Researcher: The surface to be covered is a mostly helical patch of the bacterial large ribosomal subunit protein uL29, where arginines lie among hydrophobic and polar side chains. The binder is an antibody Fv, numbered sequentially along each chain.

The target sequence is: MKPAELRALTDDQLRQKLDELRNQVRDLRFAAALGQLKDTAAIRKARKDIARILTILSERERARLAEQGLLPPPKLTRRERRKRREQLAQQQRKG

The starting Fv is: VH: QITLKESGPTLVKPTQTLTLTCTFSGFSFTTSRIAVSWIRQPPGKALEWLASISGLDEKVYNPSLKSRLTVTKDTSKNQVVLTMTNMDPVDTATYYCARGRGTGFDYWGQGTLVTVSS VL: DIQMTQSPSSLSTSVGDRVTITCRASQDIDFDLAWYQQKPGKAPKLLIYDADKLQSGVASRFSGSGSGTDFTFTISSLQPEDVATYFCQQLYDLPYTFGQGTKLEIK

This is the structural model for those sequences.
């Protein structure tokens, strides 16, 4: 599932998807243990989506705590910092 | 309503072959989603998984014991059979059969103590 | 093989106390961990699967948590009938392996 599609889901929808993916991993690992797994990449694909969902939920919780003054604002990535600098530079030229 | 029961000899001499039968009821053993497994526990020690067989007759063995183990099933009798060759006093343990469903072993037999001694 | 190490090996505490037992895997096993209870002379009983999910028919005072390599089993309020040995099992890879157990007693 694409990251943008996951980010469009609510927290409740993400938690439901997380439960579904964990059940899927359990069933795939049981099948693999008995030599019945045809798609050997299926476990890795499901774990990738689990990790993405957990990251999104953690980012949202950290942002909520920052709004309440309980944590500092999340640090920007290198790419996000660059975008902010470019926007500020553009605003100063207009100004 | 789901039951499993182990049967077989309780005393075996060194070098002999042990044959244990697990007779089960209360569940279908016709699909790959259910496995019956053999697990043993030496007195006062940790459990050790031995082998599993699925409803589709797929078999897996503990690599450390694979040369000594054979697991088979008889679906018409609701039975799974373990054969373990060249028994040694260190193999003295309670032997269990258990049902597995990917979440773990959710139903166990009562176990049968097998003593290996001269 | 994946080694499962439990701590403590034994524990003596009072009725009503909170009990915590830990299980460490020698490698990342994701959430593929079960907890069992075994009373003397009896077969094991599955309590917790997928690290934190309660098996049907198991009392709500039992719980589990953790992922990766470090897992915790908790009894929120110890009852007299909870005297037993508790152990973990990984279901991540073959051979399936079990912890050595934690013997729980009441003072």
């Amino acid at each position: 599932m694409k990251p943008a599609e996951l980010r469009a889901l609510t927290d409740d929808q993400l938690r439901q998807k997380l439960d579904e993916l964990r059940n899927q991993v359990r069933d795939l690992r049981f099948a693999a243990a008995l030599g019945q797994l045809k798609d050997t990449a299926a476990i890795r694909k499901a774990r990738k989506d689990i990790a993405r969902i957990l990251t999104i939920l953690s980012e949202r919780e950290r942002a909520r705590l920052a709004e309440q003054g309980l944590l500092p604002p999340p640090k920007l990535t290198r790419r996000e910092r660059r975008k902010r600098r470019e926007q500020l530079a553009q605003q100063q030229r207009k100004g | 309503q789901i039951t499993l029961k182990e049967s077989g000899p309780t005393l075996v001499k060194p070098t002999q072959t042990l044959t244990l039968t697990c007779t089960f009821s209360g569940f279908s053993f016709t699909t790959s989603r259910i496995a019956v497994s053999w697990i043993r526990q030496p007195p006062g020690k940790a459990l050790e998984w031995l082998a599993s067989i699925s409803g589709l007759d797929e078999k897996v063995y503990n690599p450390s014991l694979k040369s000594r183990l054979t697991v088979t099933k008889d679906t018409s009798k609701n039975q799974v059979v373990l054969t373990m060759t060249n028994m040694d006093p260190v193999d003295t343990a309670t032997y269990y059969c258990a049902r597995g469903r990917g979440t773990g072993f959710d139903y166990w037999g009562q176990g049968t103590l097998v003593t290996v001694s001269s | 093989d994946i080694q499962m190490t439990q701590s403590p090996s034994s524990l003596s505490t009072s009725v009503g106390d909170r009990v915590t037992i830990t299980c460490r895997a020698s490698q990342d096993i994701d959430f593929d961990l079960a907890w069992y209870q075994q009373k003397p002379g009896k077969a094991p009983k599955l309590l917790i699967y997928d690290a934190d999910k309660l098996q049907s028919g198991v009392a709500s005072r039992f719980s589990g948590s953790g992922s990766g390599t470090d897992f915790t089993f908790t009894i929120s309020s110890l009852q007299p009938e909870d005297v037993a040995t508790y152990f973990c099992q990984q279901l991540y890879d073959l051979p399936y392996t079990f912890g050595q157990g934690t013997k729980l007693e009441i003072k």

Modeller: The structures here are computed rather than measured, so every effect on binding is a prediction. The starting Fv has no reliable placement on the target.

Researcher: In what direction, if any, would heavy-chain S52T in CDR-H2, with light-chain D93Y in CDR-L3, move binding to the target?

Modeller: Downward, by prediction. One swap adds a methyl group and the other trades an acid for an aromatic ring. Neither design docks convincingly, so contacts cannot explain the drop.

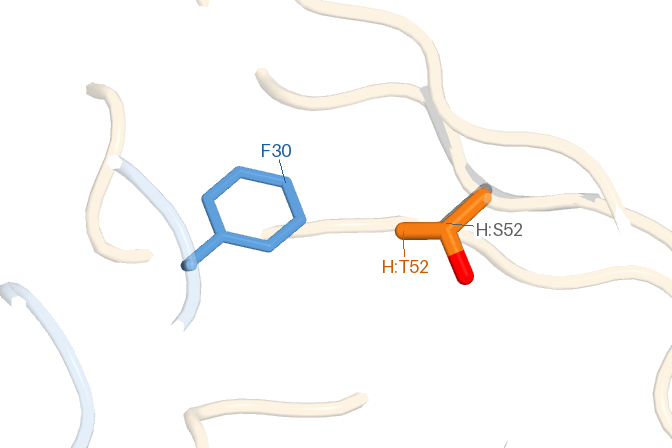
Heavy-chain S52T is shown with target F30, with the old side chain gray, the new one orange and the target residue blue. Throughout, dashed lines are the polar contacts of just the one model drawn; the text goes by what most predictions agree on, which may be fewer bonds.

Researcher: Suppose I say heavy-chain R33A/A35L, in CDR-H1, would impair recognition of the target. True?

Modeller: True, predicted recognition is impaired. The loop loses a long, positive side chain and gains bulk two positions along. Its placement remains uncertain, and neither swap can be blamed individually.

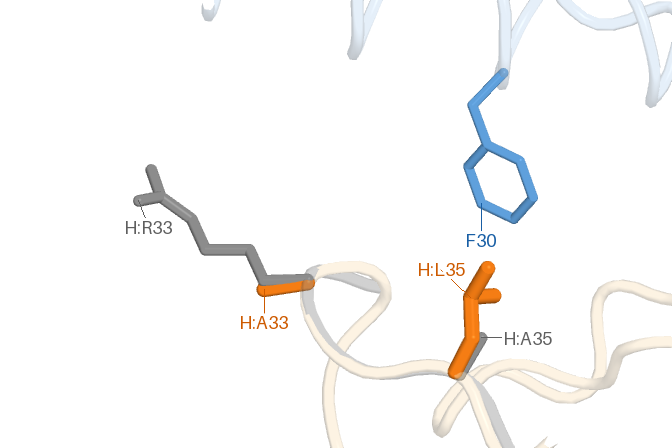
Heavy-chain R33A/A35L is shown with target F30.

Researcher: Tell me whether the heavy-chain T103S variant gains or loses affinity for the target.

Modeller: It loses predicted affinity. This CDR-H3 swap keeps the hydroxyl and removes a methyl group, but without a dependable pose I cannot say what that methyl contributes.

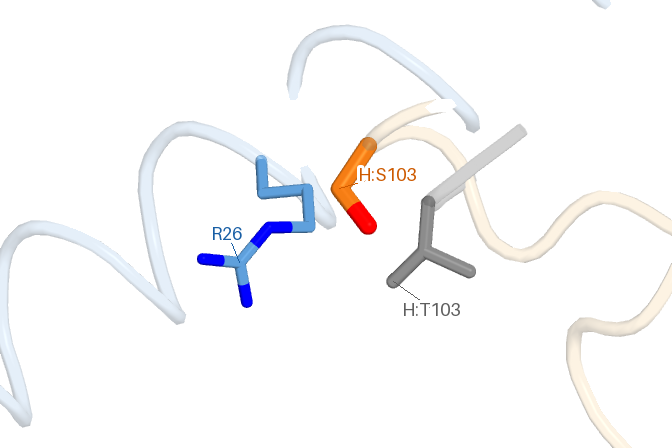
Heavy-chain T103S is shown with target R26.

Researcher: Is binding gained or reduced with heavy-chain R33S/R101F?

Modeller: Reduced, in the model. Removing arginines from CDR-H1 and CDR-H3 might seem suited to an arginine-rich target, yet the variant still finds no clear way to sit. Shedding positive charge is apparently not enough by itself.

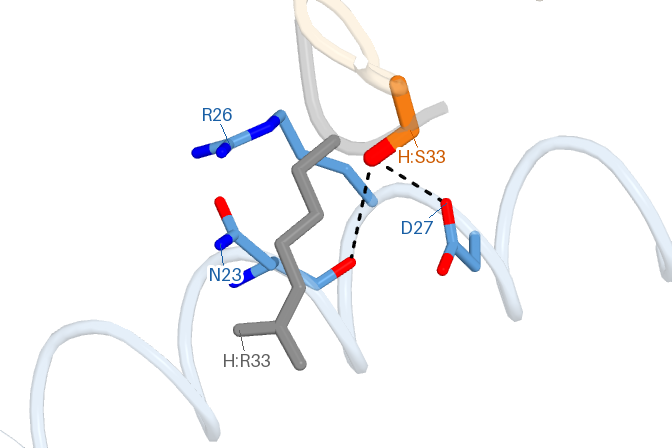
Heavy-chain R33S is shown with target N23, R26 and D27.

Researcher: Would heavy-chain S32Y with light-chain L91Y be a gain or a loss for binding?

Modeller: A predicted loss. Tyrosines can offer broad packing surfaces, but these two, in CDR-H1 and CDR-L3, produce no trustworthy interface to interpret. The starting Fv remains the baseline, the design each trial has to beat.

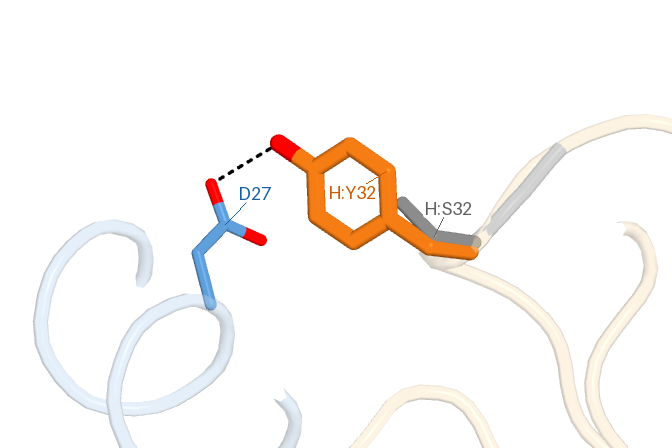
Heavy-chain S32Y is shown with target D27.

Researcher: Predict the direction in which heavy-chain T103D with light-chain Y92E shifts affinity.

Modeller: Upward; predicted affinity rises sharply, and the Fv now takes a credible pose. Light-chain E92, in CDR-L3, forms salt bridges with target R29 and R47, while heavy-chain D103 only grazes target R26. Acids plausibly complement this positive surface. The glutamate has the more substantial contacts, but the trial does not separate the two swaps. Both enter the baseline.

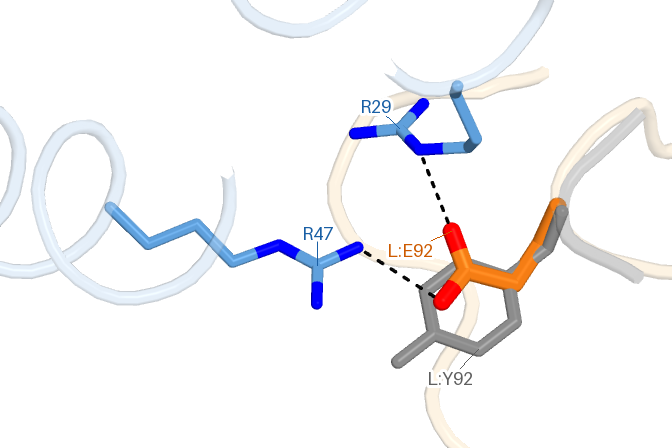
Light-chain Y92E is shown with target R29 and R47.

Researcher: In what direction, if any, would heavy-chain R33K move binding?

Modeller: No direction; computed binding stays about where it is. The arginine brushes target D27 and F30, and the lysine brushes only F30. Elsewhere, heavy-chain E58 moves its packing from target Q36 to L34. Keeping a flexible, positive side chain at such a light contact seems to cost little, but the baseline retains arginine.

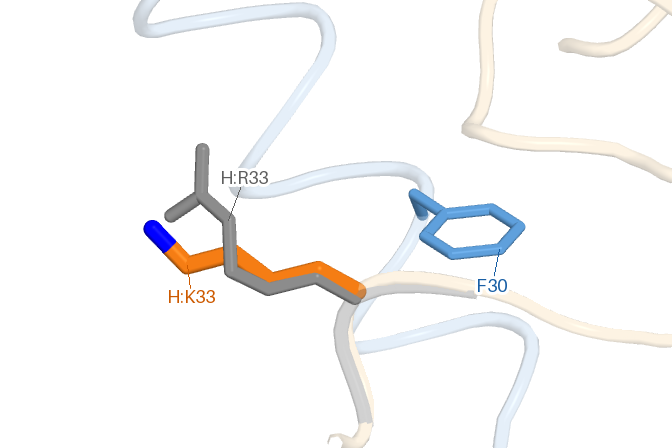
Heavy-chain R33K is shown with target F30.

Researcher: Heavy-chain G100L/D103Q, in CDR-H3, would impair recognition. True?

Modeller: Not true; predicted recognition stays roughly steady. Heavy-chain L100 rests against target F30 and heavy-chain Q103 against target R26, where the old residues hardly make contact. However, heavy-chain A35 loses its packing with target F30, as does heavy-chain S54 with target L34. The gains and losses may cancel, and neither swap is kept.

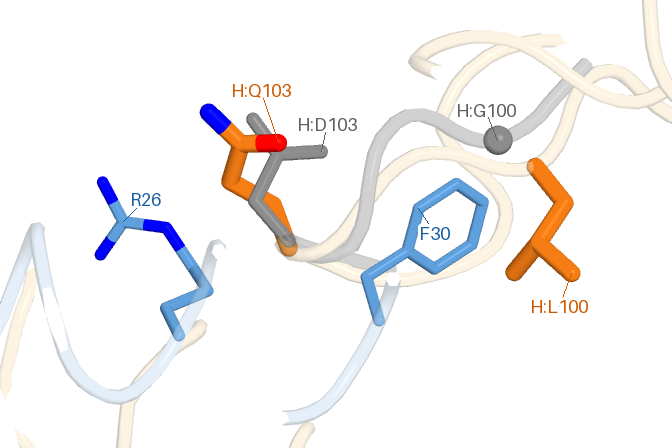
Heavy-chain G100L/D103Q is shown with target R26 and F30.

Researcher: Tell me whether the heavy-chain E58I variant gains or loses affinity.

Modeller: It loses a great deal of predicted affinity. In CDR-H2, the glutamate lies against Q36, a target loop residue, and hydrogen-bonds to it. An isoleucine side chain cannot make that bond, and it meets target Q68 and L70 in a shifted pose. Heavy-chain S54 comes away from target L34, and light-chain F31 from target R22 and V25. The polar contact may therefore help position the whole Fv. The baseline stands.

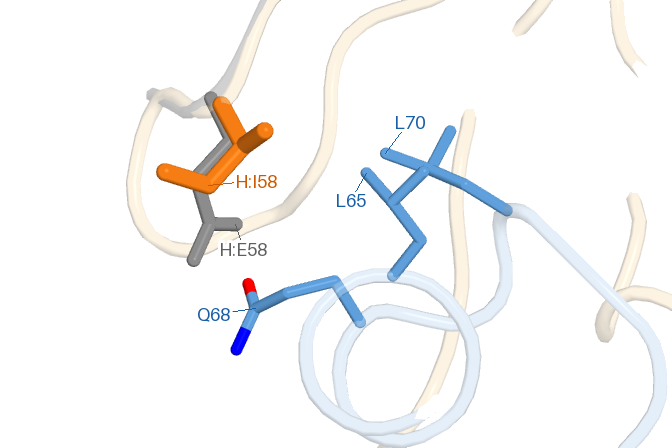
Heavy-chain E58I is shown with target L65, Q68 and L70, with the old binder laid onto the new pose.

Researcher: Is binding gained or reduced with light-chain F31R?

Modeller: Greatly reduced, by prediction. This CDR-L1 phenylalanine lies against target R22 and V25, and with arginine there the Fv no longer docks reliably. The likely cost is twofold: a hydrophobic ring disappears, and a positive charge arrives beside a target arginine. Phenylalanine stays.

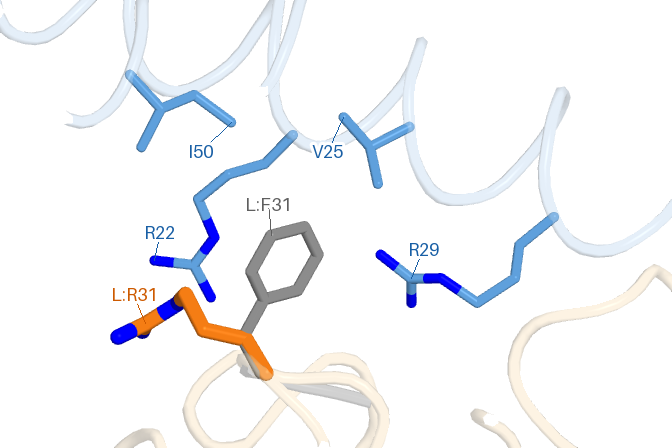
Light-chain F31R is laid onto the earlier pose, with target R22, V25, R29 and I50.

Researcher: Would heavy-chain R101I be a gain or a loss for binding?

Modeller: A large predicted loss, so it is not kept. The arginine only skims target F30, yet the variant has no dependable pose. That slight contact does not explain the result. The arginine might support the shape of CDR-H3, or branched isoleucine might distort it, but both ideas are conjecture.

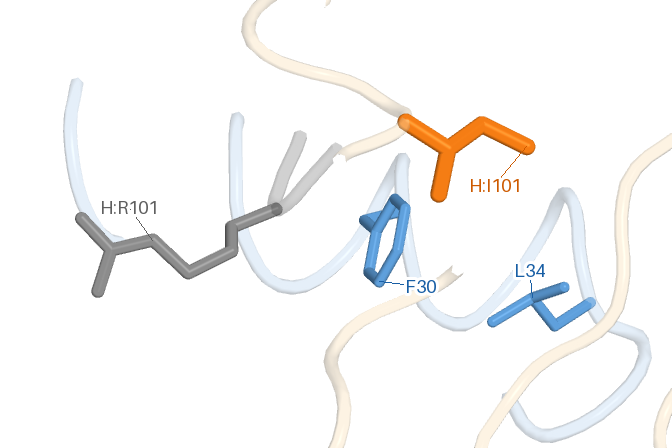
Heavy-chain R101I is laid onto the earlier pose, with target F30 and L34.

Researcher: Predict the direction in which heavy-chain R33F/I34L shifts affinity.

Modeller: Downward; affinity is expected to drop steeply. In the baseline, heavy-chain R33 lightly touches target D27 and F30, and heavy-chain I34 just reaches that same F30. After the swaps, the placement becomes uncertain. Such faint contacts explain little; a change in CDR-H1 conformation is possible, and either swap could be responsible. Both are dropped.

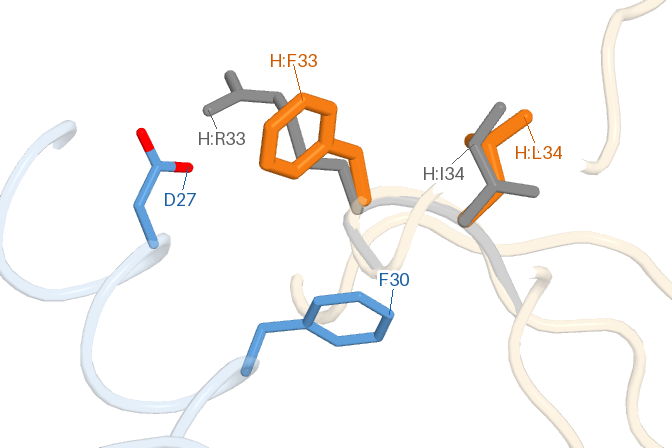
Heavy-chain R33F/I34L is laid onto the earlier pose, with target D27 and F30.

Researcher: In what direction, if any, would light-chain D50E move binding?

Modeller: Far downward, in the prediction. This CDR-L2 aspartate makes a backbone hydrogen bond with target R22, and both packs against and forms a salt bridge with target R26. Glutamate keeps the charge and adds just one methylene, yet leaves no convincing pose. I infer that reach and geometry matter here as well as charge. Aspartate stays.

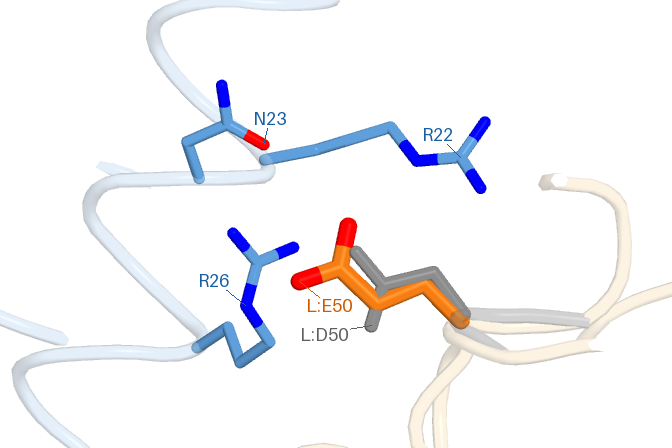
Light-chain D50E is laid onto the earlier pose, with target R22, N23 and R26.

Researcher: Light-chain D32L, in CDR-L1, would impair recognition. True?

Modeller: Not true; predicted recognition improves. The aspartate lies against target R29 and forms a salt bridge with it. Leucine gives up that bridge but packs against both R26 and R29 of the target. Meanwhile, target R29 gains a salt bridge from light-chain D93 and a backbone hydrogen bond with light-chain E92. Arginine has a hydrocarbon stem beneath its charged tip, so leucine may cover the stems while neighbours satisfy the charge. This swap joins the baseline.

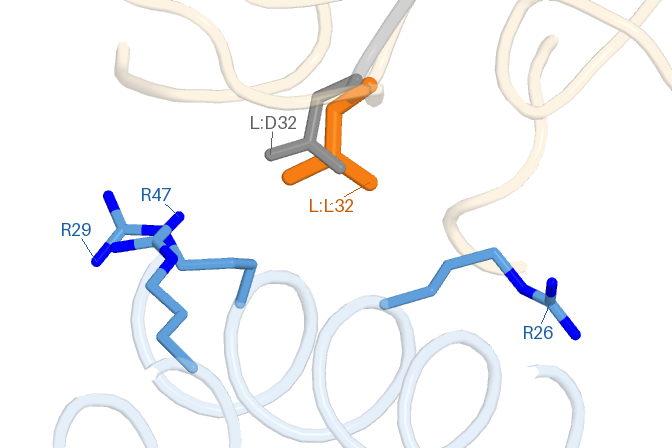
Light-chain D32L is shown with target R26, R29 and R47.

Researcher: Tell me whether the variant combining heavy-chain E58I and light-chain E92Y gains or loses affinity.

Modeller: It loses modelled affinity. The isoleucine sits against target L34 and Q36 but lacks the glutamate's hydrogen bond to Q36. The tyrosine keeps the backbone hydrogen bond with target R29 and packs there, but forfeits the salt bridges to target R29 and R47. Light-chain D93 also loses its bridge to target R29, and heavy-chain S54 its packing with target L34. Lost polar contacts plausibly outweigh the new packing. Since heavy-chain E58I alone harms the earlier baseline, the tyrosine's share is unclear. Neither is kept.

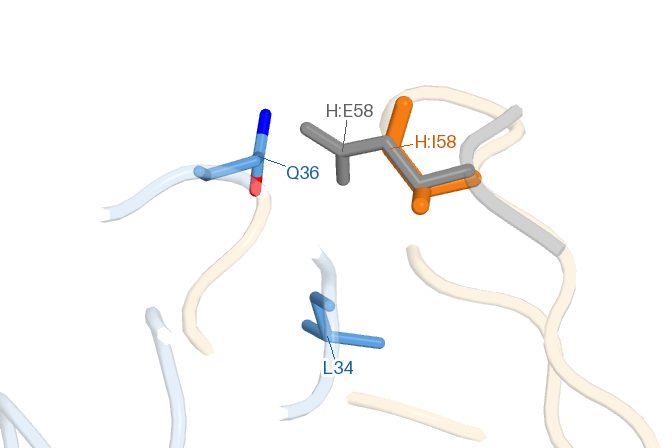
Heavy-chain E58I is shown with target L34 and Q36.

Researcher: Is binding gained or reduced with light-chain D93E?

Modeller: Neither; predicted binding is essentially unchanged. The aspartate's salt bridge with target R29 becomes a glancing contact with glutamate. That bridge may be dispensable because light-chain E92 also pairs with the same arginine. The baseline keeps aspartate.

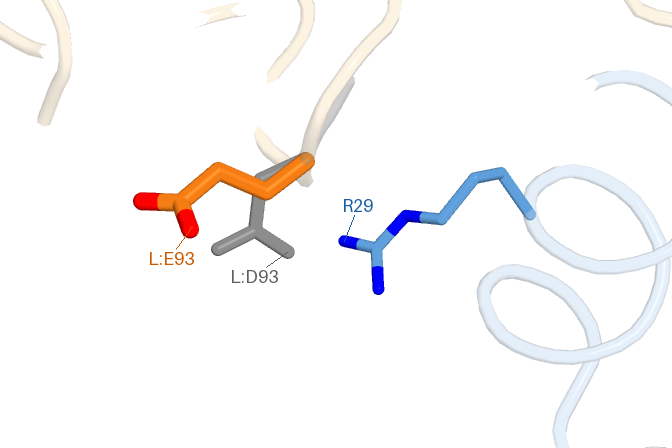
Light-chain D93E is shown with target R29.

Researcher: Which design comes out best overall?

Modeller: The one carrying heavy-chain T103D and light-chain D32L/Y92E. It is predicted to bind far better than the start, although confidence in its interface is only moderate.

Its sequence is: VH: QITLKESGPTLVKPTQTLTLTCTFSGFSFTTSRIAVSWIRQPPGKALEWLASISGLDEKVYNPSLKSRLTVTKDTSKNQVVLTMTNMDPVDTATYYCARGRGDGFDYWGQGTLVTVSS VL: DIQMTQSPSSLSTSVGDRVTITCRASQDIDFLLAWYQQKPGKAPKLLIYDADKLQSGVASRFSGSGSGTDFTFTISSLQPEDVATYFCQQLEDLPYTFGQGTKLEIK

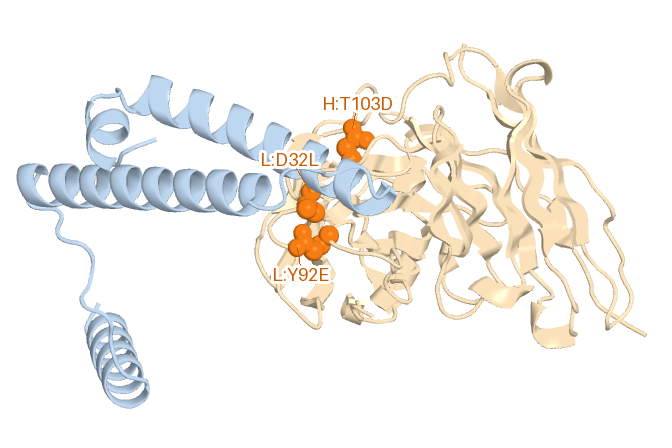
The whole final complex shows the target in pale blue and the binder in pale orange, with side chains that differ from the start as orange spheres.

Researcher: What does this target want from a binder?

Modeller: The predictions favor well-placed acids and hydrophobic packing around its arginines, mostly from the light chain. Light-chain E92 pairs with target R29 and R47, and light-chain D50 with target R26. Light-chain D30, D52 and D93 add bridges to target R47, R22 and R29, respectively, while light-chain K53 meets target D19 and N23. For packing, they favor a ring at light-chain 31, against target R22 and V25, and leucine over aspartate at light-chain 32. Light-chain L94 covers target A33.

On the heavy chain, small A35 meets target F30, S54 and V60 meet target L34, and D103 now rests against target R26. The predictions favor a hydrogen-bonding glutamate at heavy-chain 58, facing target Q36, and keeping arginine at heavy-chain 101 and arginine or lysine at heavy-chain 33, despite their sparse contacts.

They disfavor arginine at light-chain 31, a longer acid at light-chain 50, and isoleucine at heavy-chain 58 or 101. Charge alone is a poor guide: in these models, the same aspartate-to-glutamate swap is tolerated at light-chain 93 and very costly at light-chain 50, so each side chain has to fit its own position.